# Fitting a minibinder to a plasmid stabilization protein

This site on a plasmid stabilization protein from Pseudomonadota posed a mixed chemical problem. Oily side chains, which tend to hide from water, lay beside arginines and lysines, whose positive charges are costly to bury without a partner. An 84-residue minibinder had to accommodate both.

Target sequence: MPQVRFSKRALLDLKRLREFLRPKNQAAARRATVAIIRSIQVLSQHPGIGRPIQNMSDGYYELLISFGNTGYIARYRHNKDEVTILSVRHQKETQQ

Starting binder: MKFIDYLVEFFKKNGLELMAAKAEQFKARGFPGEELASDALSFEAFKEIYEKVAGKTSDENIKGQMIIFKFLAEDALEEYLEKQ

The two are predicted to dock like this:
């Protein structure tokens, strides 16, 4: 079963996303964290459910994570027995 | 109910079985600070120990998993205290 790990970038992204939402709605920030982690953990059993990222090597995917009227996007790499979460962003964040 | 029992159920109801198993291990060992006056103080004692262990590990995957567990446990405590 592939092990799901978070890169340093992905951990910082998760922290950033939490800190953005907490002052606006603490309960929603808690639910968003759970939604992100639960959706990402599905990748341990179903690593192929994301969509391939265009213009990137094989093995790179995006996972869409629904949350209320919006969502998050996790980019990840899958090879053999490992899934590495590369980044996490809110759907409406400026794509930089 | 005690916070450690709440934490185990929090992980289970949210489909986070690996985190639930970790919380069960803490429950079985005797949650740090469980003889303190409140669950909030017990969690602060736990967090101090947990951060020391996380700071000493050189395995980035283990460190990352510990950070995620801490985030979720903090969220669970906030929820638990709101319901008291």
């Amino acid at each position: 079963m592939p092990q799901v790990r978070f890169s340093k970038r992905a951990l910082l992204d998760l922290k950033r996303l939490r800190e953005f939402l907490r002052p606006k709605n603490q309960a929603a920030a808690r639910r968003a964290t759970v939604a992100i982690i639960r959706s990402i953990q599905v990748l341990s059993q179903h690593p192929g459910i994301g969509r391939p990222i265009q213009n990137m090597s094989d093995g790179y995917y995006e996972l869409l994570i629904s949350f209320g009227n919006t969502g998050y996007i996790a980019r990840y790499r899958h090879n053999k027995d490992e899934v590495t979460i590369l980044s996490v962003r809110h759907q409406k964040e400026t794509q930089q | 109910m005690k916070f450690i029992d709440y934490l185990v159920e929090f992980f289970k109801k949210n489909g986070l079985e690996l985190m639930a198993a970790k919380a069960e291990q803490f429950k079985a060992r005797g949650f740090p600070g469980e003889e303190l006056a409140s669950d909030a103080l017990s969690f602060e004692a736990f967090k101090e120990i947990y951060e020391k262990v996380a700071g000493k590990t050189s395995d980035e995957n283990i460190k990352g998993q510990m950070i995620i567990f801490k985030f979720l446990a903090e969220d669970a405590l906030e929820e638990y205290l709101e319901k008291q």

The binder initially met the target mainly through its fourth helix. Its Ile67, Ile68, Phe71 and Leu72 rested against the oily patch, while Glu74, Asp75, Glu78 and Glu82 formed salt bridges with target arginines. Each variant was made from the running best and compared with it. All structures and shifts in binding described here came from computation, with nothing measured at the bench.

## 1. L16Q and E74Y

The pair L16Q and E74Y was strongly disfavored by the calculation. The binder's Leu16, in a loop, had leaned on target Arg38, and Glu74 had paired with target Arg18. The variant could not be placed reliably, and losing either the nonpolar contact or the charge might have been responsible.

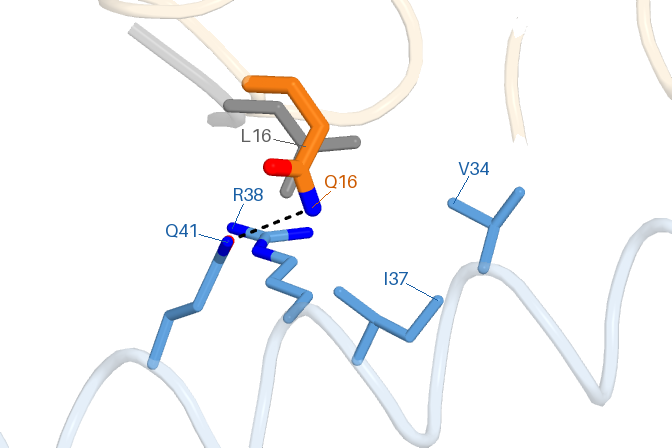
L16Q, with the old side chain gray, the new one orange, and target Val34, Ile37, Arg38 and Gln41 blue. Throughout, dashed lines are the polar contacts of just the one model drawn; some don't hold up in repeat predictions, and the text doesn't count them.

## 2. D75L and E82Y

Together, D75L and E82Y in the fourth helix were heavily disfavored. Leu75 lay against target Arg18 and Thr33 but could not reproduce aspartate's salt bridge to Arg18. Tyr82 merely grazed target Gln26, where glutamate had paired with Arg30. New contacts elsewhere apparently failed to make up for the lost charge pairing.

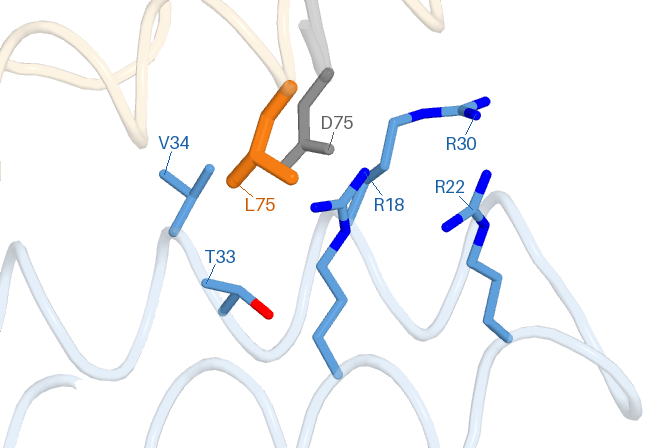
D75L beside target Arg18, Arg22, Arg30 and Thr33.

## 3. M19V

M19V, in the binder's second helix, was neither favored nor disfavored, and it was not kept. Neither methionine nor valine made lasting contact with the target, which probably explained the indifference.

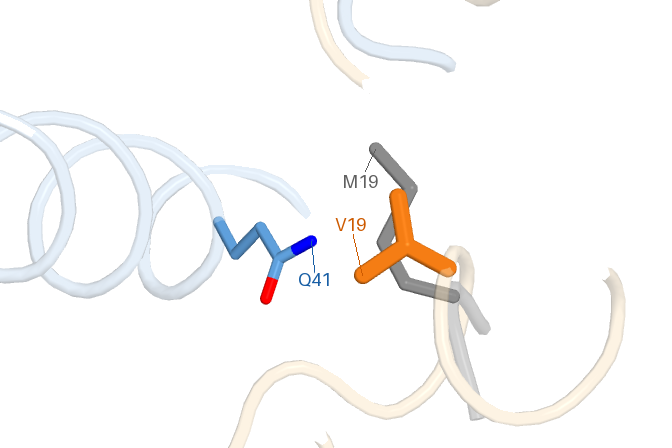
M19V shown with target Gln41.

## 4. G64V and F71D

With G64V and F71D, the design was strongly disfavored. In the fourth helix, Gly64 had brushed target Leu11, while Phe71 had covered target Leu14, Lys15 and Arg18. No dependable complex emerged. Aspartate may have suited those residues' carbon-rich surfaces poorly despite the nearby positive charges, or valine may have crowded the space left by glycine.

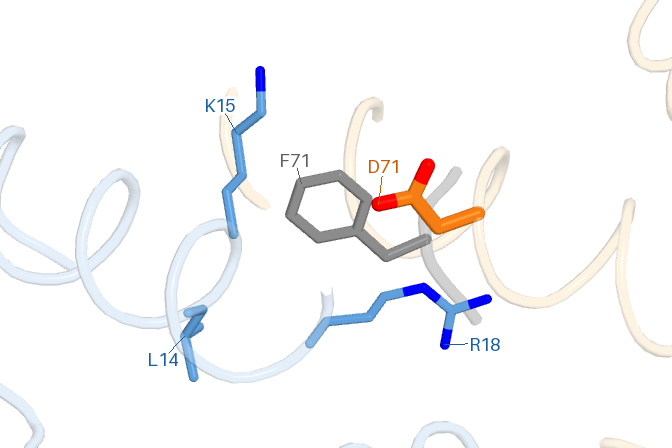
F71D facing target Leu14, Lys15 and Arg18.

## 5. E60L and F71K

Combining E60L with F71K gave a variant that the calculation disfavored by a wide margin. The binder's Glu60 had only skimmed target Arg5 and Lys8. Lysine at 71 would have brought positive charge toward target Lys15 and Arg18, so repulsion was plausible, though paired changes and an uncertain binding geometry left the cause open.

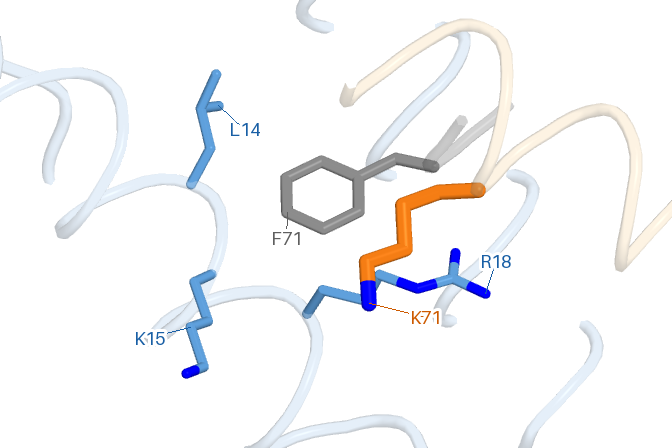
F71K with target Leu14, Lys15 and Arg18.

## 6. L16A

On its own, L16A was strongly disfavored. Leucine had reached from the binder's loop to target Arg38, whereas alanine made only glancing contact with target Gln41. Arginine has a hydrocarbon stem beneath its charged tip, and alanine's methyl group was probably too short to cover it.

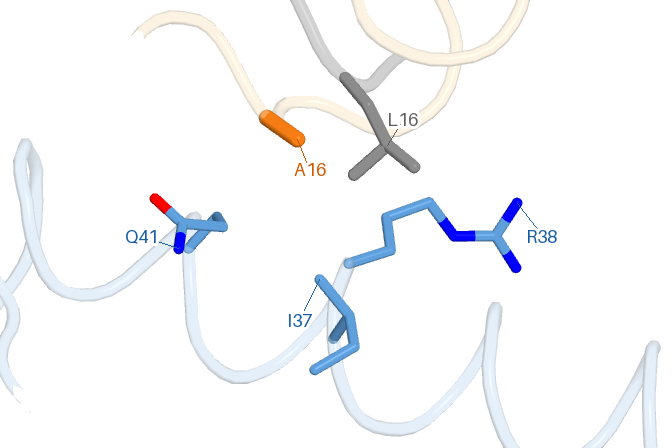
L16A near target Ile37, Arg38 and Gln41.

## 7. E82K

The charge reversal E82K was disfavored by the calculation. Near the binder's C terminus, a salt bridge to target Arg30 gave way to a hydrogen bond with target Gln26. Arg30 also lost binder Glu78 as a partner, picking up Glu79 and Phe10 instead. The rearranged network seemed an inadequate substitute.

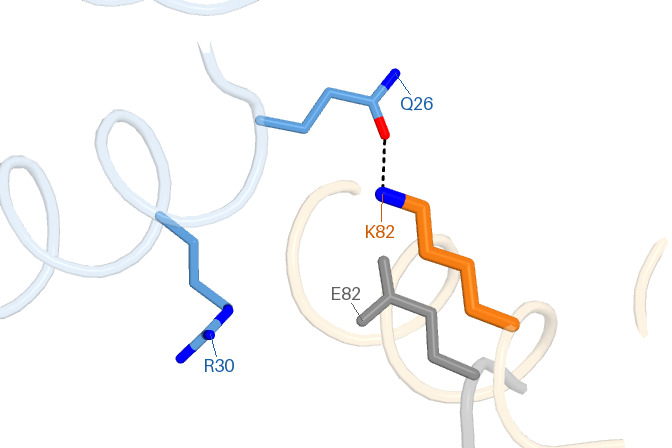
E82K alongside target Gln26 and Arg30.

## 8. E82D

E82D, which shortened the same binder side chain by one carbon, was disfavored. Aspartate kept the salt bridge to target Arg30, and a backbone hydrogen bond appeared between binder Phe71 and target Arg18. These contacts did not explain the decline, although glutamate's extra reach may have allowed better geometry.

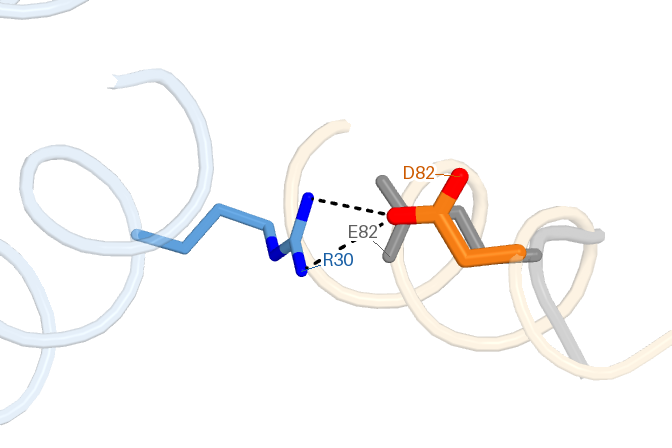
E82D next to target Arg30.

## 9. N61D and E78P

Introducing N61D and E78P into the fourth helix was disfavored. Asp61 stayed against target Arg5 and added a salt bridge to it. Pro78, however, gave up glutamate's links to target Arg22, Gln26 and Arg30, and binder Glu82 also parted from Arg30. Those losses, perhaps compounded by proline's tendency to disrupt helices, likely outweighed the gains.

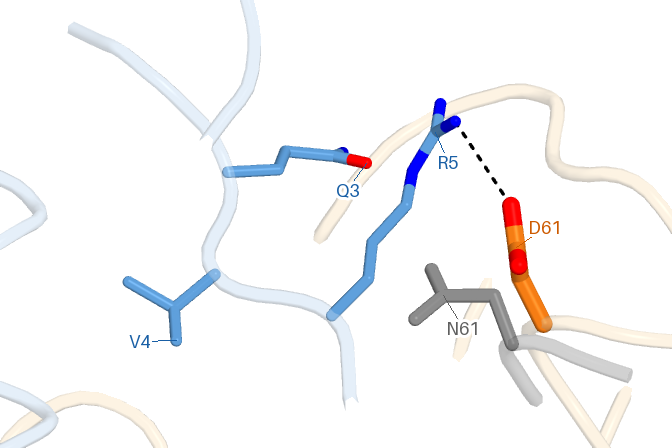
N61D beside target Gln3, Val4 and Arg5.

## 10. E60L and E78R

The variant carrying E60L and E78R was sharply disfavored, and its position on the target was unresolved. Binder Glu60 had been peripheral, but Glu78 had bridged target Arg22 and Arg30. Another arginine there would be expected to repel both, although E60L was never tested alone and could have contributed.

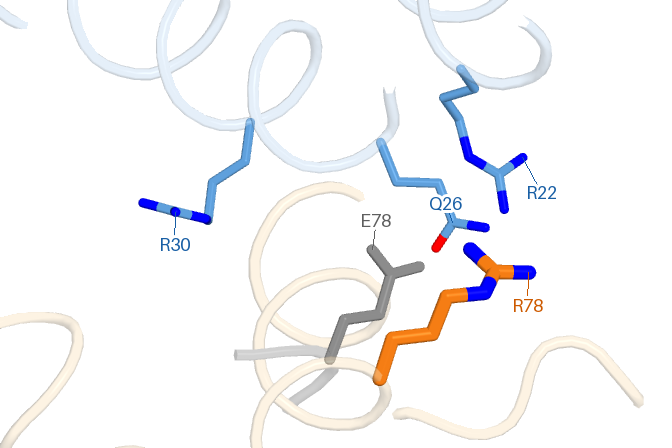
E78R with target Arg22, Gln26 and Arg30.

## 11. I68M

I68M was strongly disfavored by the calculation. The binder's Ile68 had nestled among target Phe6, Leu11 and Ile37, and with methionine there was no trustworthy bound model. Both side chains are nonpolar and similar in volume, which suggested that isoleucine's compact, branched shape mattered.

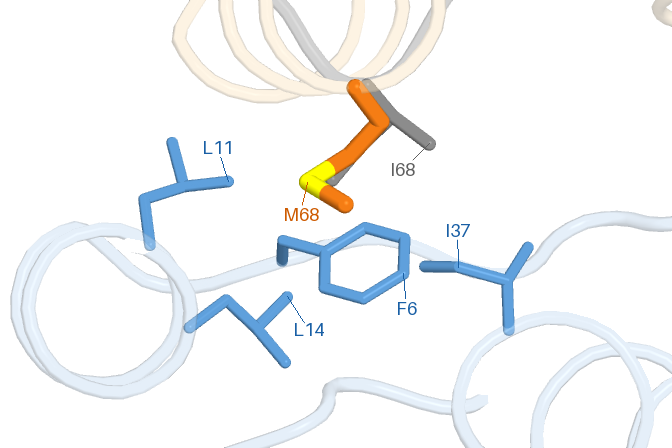
I68M among target Phe6, Leu11, Leu14 and Ile37.

## 12. Q65N

Q65N, a shorter amide in the fourth helix, was strongly favored and became the running best. Gln65 had just brushed target Val4, and Asn65 had no persistent target contact. Nearby, binder Ile68 gained contact with target Leu14. The smaller residue may have let the helix settle more snugly, but the contacts did not fully explain so large an effect.

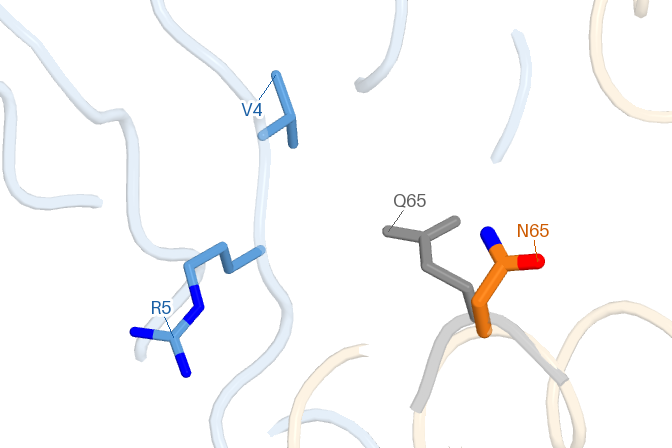
Q65N near target Val4 and Arg5.

## 13. F71S and L72F

Added to the Asn65 design, F71S and L72F were heavily disfavored. In that running best, Phe71 had rested on target Lys15 and Arg18, and Leu72 on target Val34. The variant found no convincing placement. Serine may have left a gap, the larger phenylalanine may have crowded its surroundings, or both.

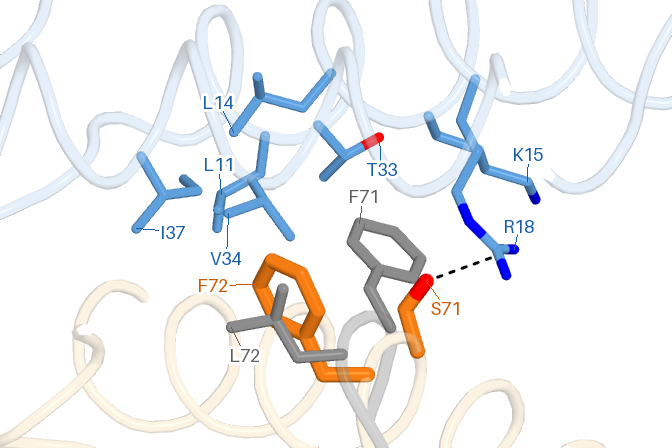
F71S and L72F with target Leu14, Lys15, Arg18, Val34 and Ile37.

## 14. I68V

Trimming one carbon with I68V was strongly disfavored. Valine still met target Phe6 and Ile37 but no longer reached Leu11 or Leu14, and a new contact between binder Leu72 and target Ile37 did not compensate. Taken with I68M, this implied that the pocket was sensitive to both size and shape.

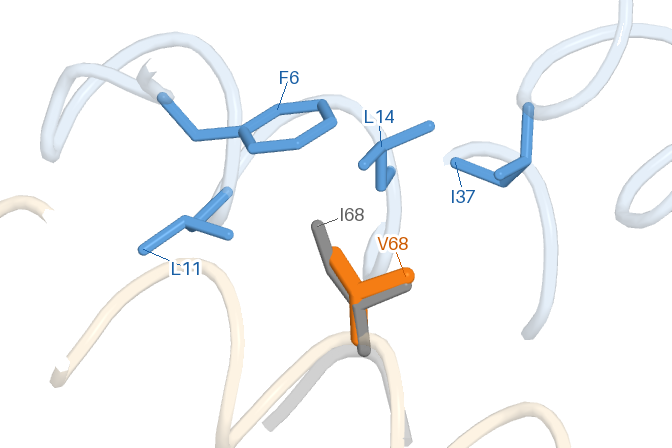
I68V facing target Phe6, Leu11, Leu14 and Ile37.

## 15. D75W

For D75W, the outcome was a strongly disfavored design. Asp75 in the running best had formed salt bridges with target Arg18 and Arg22 while lying against Arg30. Tryptophan removed the charge and added considerable bulk, either of which might explain why no reliable complex was obtained.

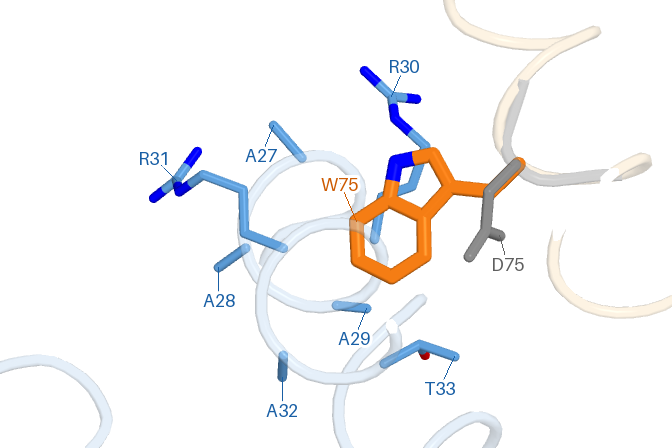
D75W, with the variant laid onto the earlier design's pose, beside target residues Ala27 through Thr33.

## 16. F10Y and F71M

F10Y and F71M together were favored by the calculation and joined Q65N in the running best. In the first helix, Tyr10 kept phenylalanine's contact with target Val34. Met71 retained target Lys15 and Arg18 and also reached Leu14, perhaps because its flexible, nonpolar chain followed that surface well. Binder Asn14 gained a backbone hydrogen bond with target Arg38, while Leu72 left target Val34. Neither change was tested alone, so the credit belonged to the pair.

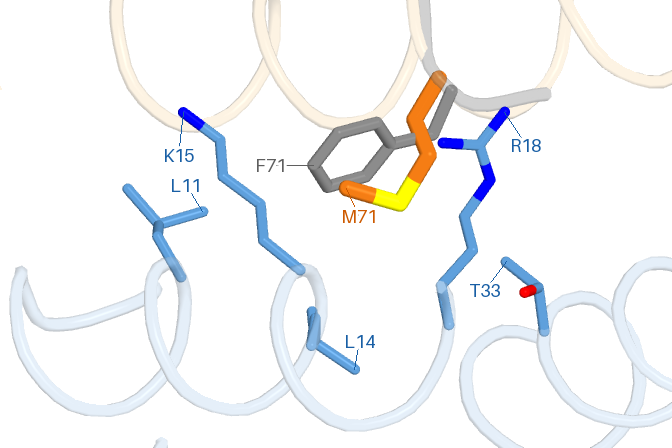
F71M beside target Leu11, Leu14, Lys15, Arg18 and Thr33.

## 17. A54L and E79W

A54L with E79W left the prediction essentially unchanged, and neither was carried forward. In the third helix, Leu54 lost alanine's backbone hydrogen bond with target Gln3, which instead bonded to binder Asn61. Trp79 spread across target Ala27, Arg30 and Arg31, where glutamate had hardly reached Arg30. Gains and losses may have cancelled, or both may have mattered little.

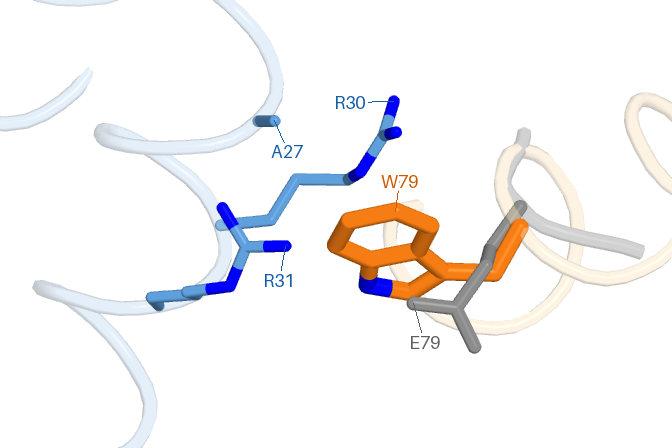
E79W alongside target Ala27, Arg30 and Arg31.

## 18. I68F and E78T

Pairing I68F with E78T was disfavored by a large margin, with no credible bound arrangement. Phenylalanine was plausibly too bulky for the space binder Ile68 had filled among target Phe6, Leu11, Leu14 and Ile37. Threonine lacked the charge with which Glu78 had engaged target Arg22 and Arg30. Their separate effects remained unknown.

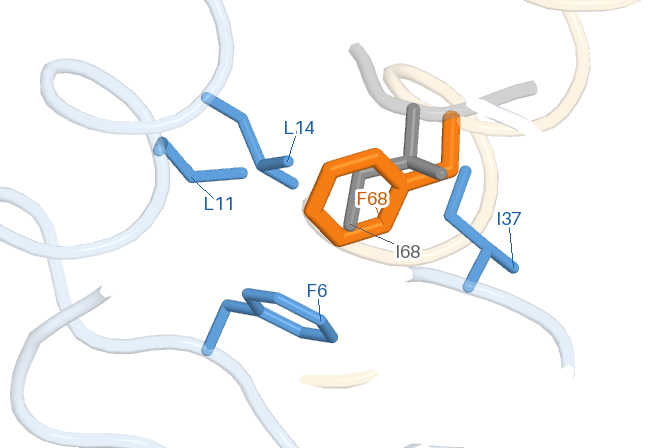
I68F among target Phe6, Leu11, Leu14 and Ile37.

## 19. K56Y

K56Y, in a binder loop, was disfavored by the calculation. Lysine had made marginal contact with target Gln3, and tyrosine made none that lasted. So small a difference at the interface offered no clear explanation.

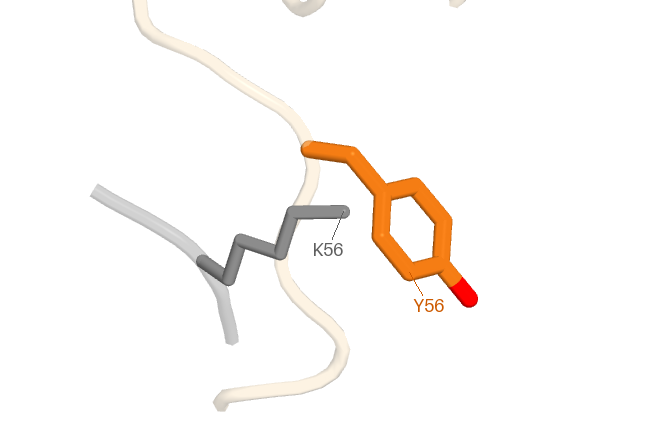
K56Y, with the old binder laid onto the new pose and no target residue close enough to draw.

## What this target wants from a binder

The best design overall carried F10Y, Q65N and F71M. It was strongly favored over the start, and its interface was predicted with confidence.

Final binder: MKFIDYLVEYFKKNGLELMAAKAEQFKARGFPGEELASDALSFEAFKEIYEKVAGKTSDENIKGNMIIFKMLAEDALEEYLEKQ

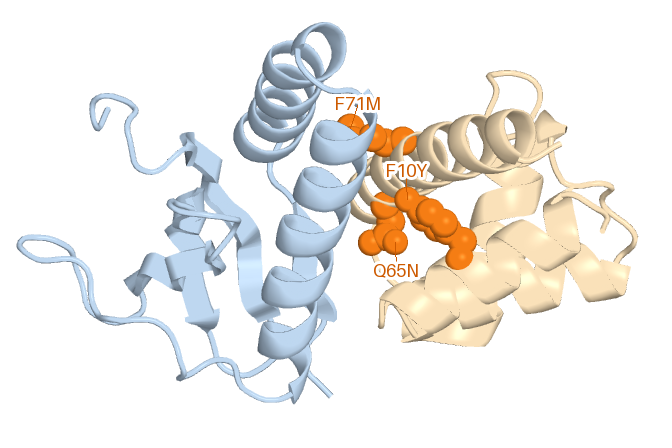
The final complex, with the target pale blue, the binder pale orange, and the side chains changed by F10Y, Q65N and F71M as orange spheres.

The predictions favored a closely fitted nonpolar face on the binder's fourth helix. At its center was isoleucine at 68, against target Phe6, Leu11, Leu14 and Ile37, supported by binder Ile67 and Leu72. Position 71 appeared to need a sizeable nonpolar side chain, with methionine favored in combination with Tyr10. Leucine was preferred to alanine at 16, beside target Arg38, and asparagine to glutamine at 65, despite having no steady partner on the target.

Around that core, the predictions favored acidic binder residues facing target Arg18, Arg22 and Arg30: Glu74, Asp75, Glu78 and Glu82. The evidence at 74 and 78 came only from paired changes, while at 82 even aspartate fell short of glutamate.

The calculations argued against reshaping Ile68, shortening Leu16, or replacing those acids with neutral or positive residues. Small polar or charged side chains at 71 also looked best avoided, although each was tried alongside another change.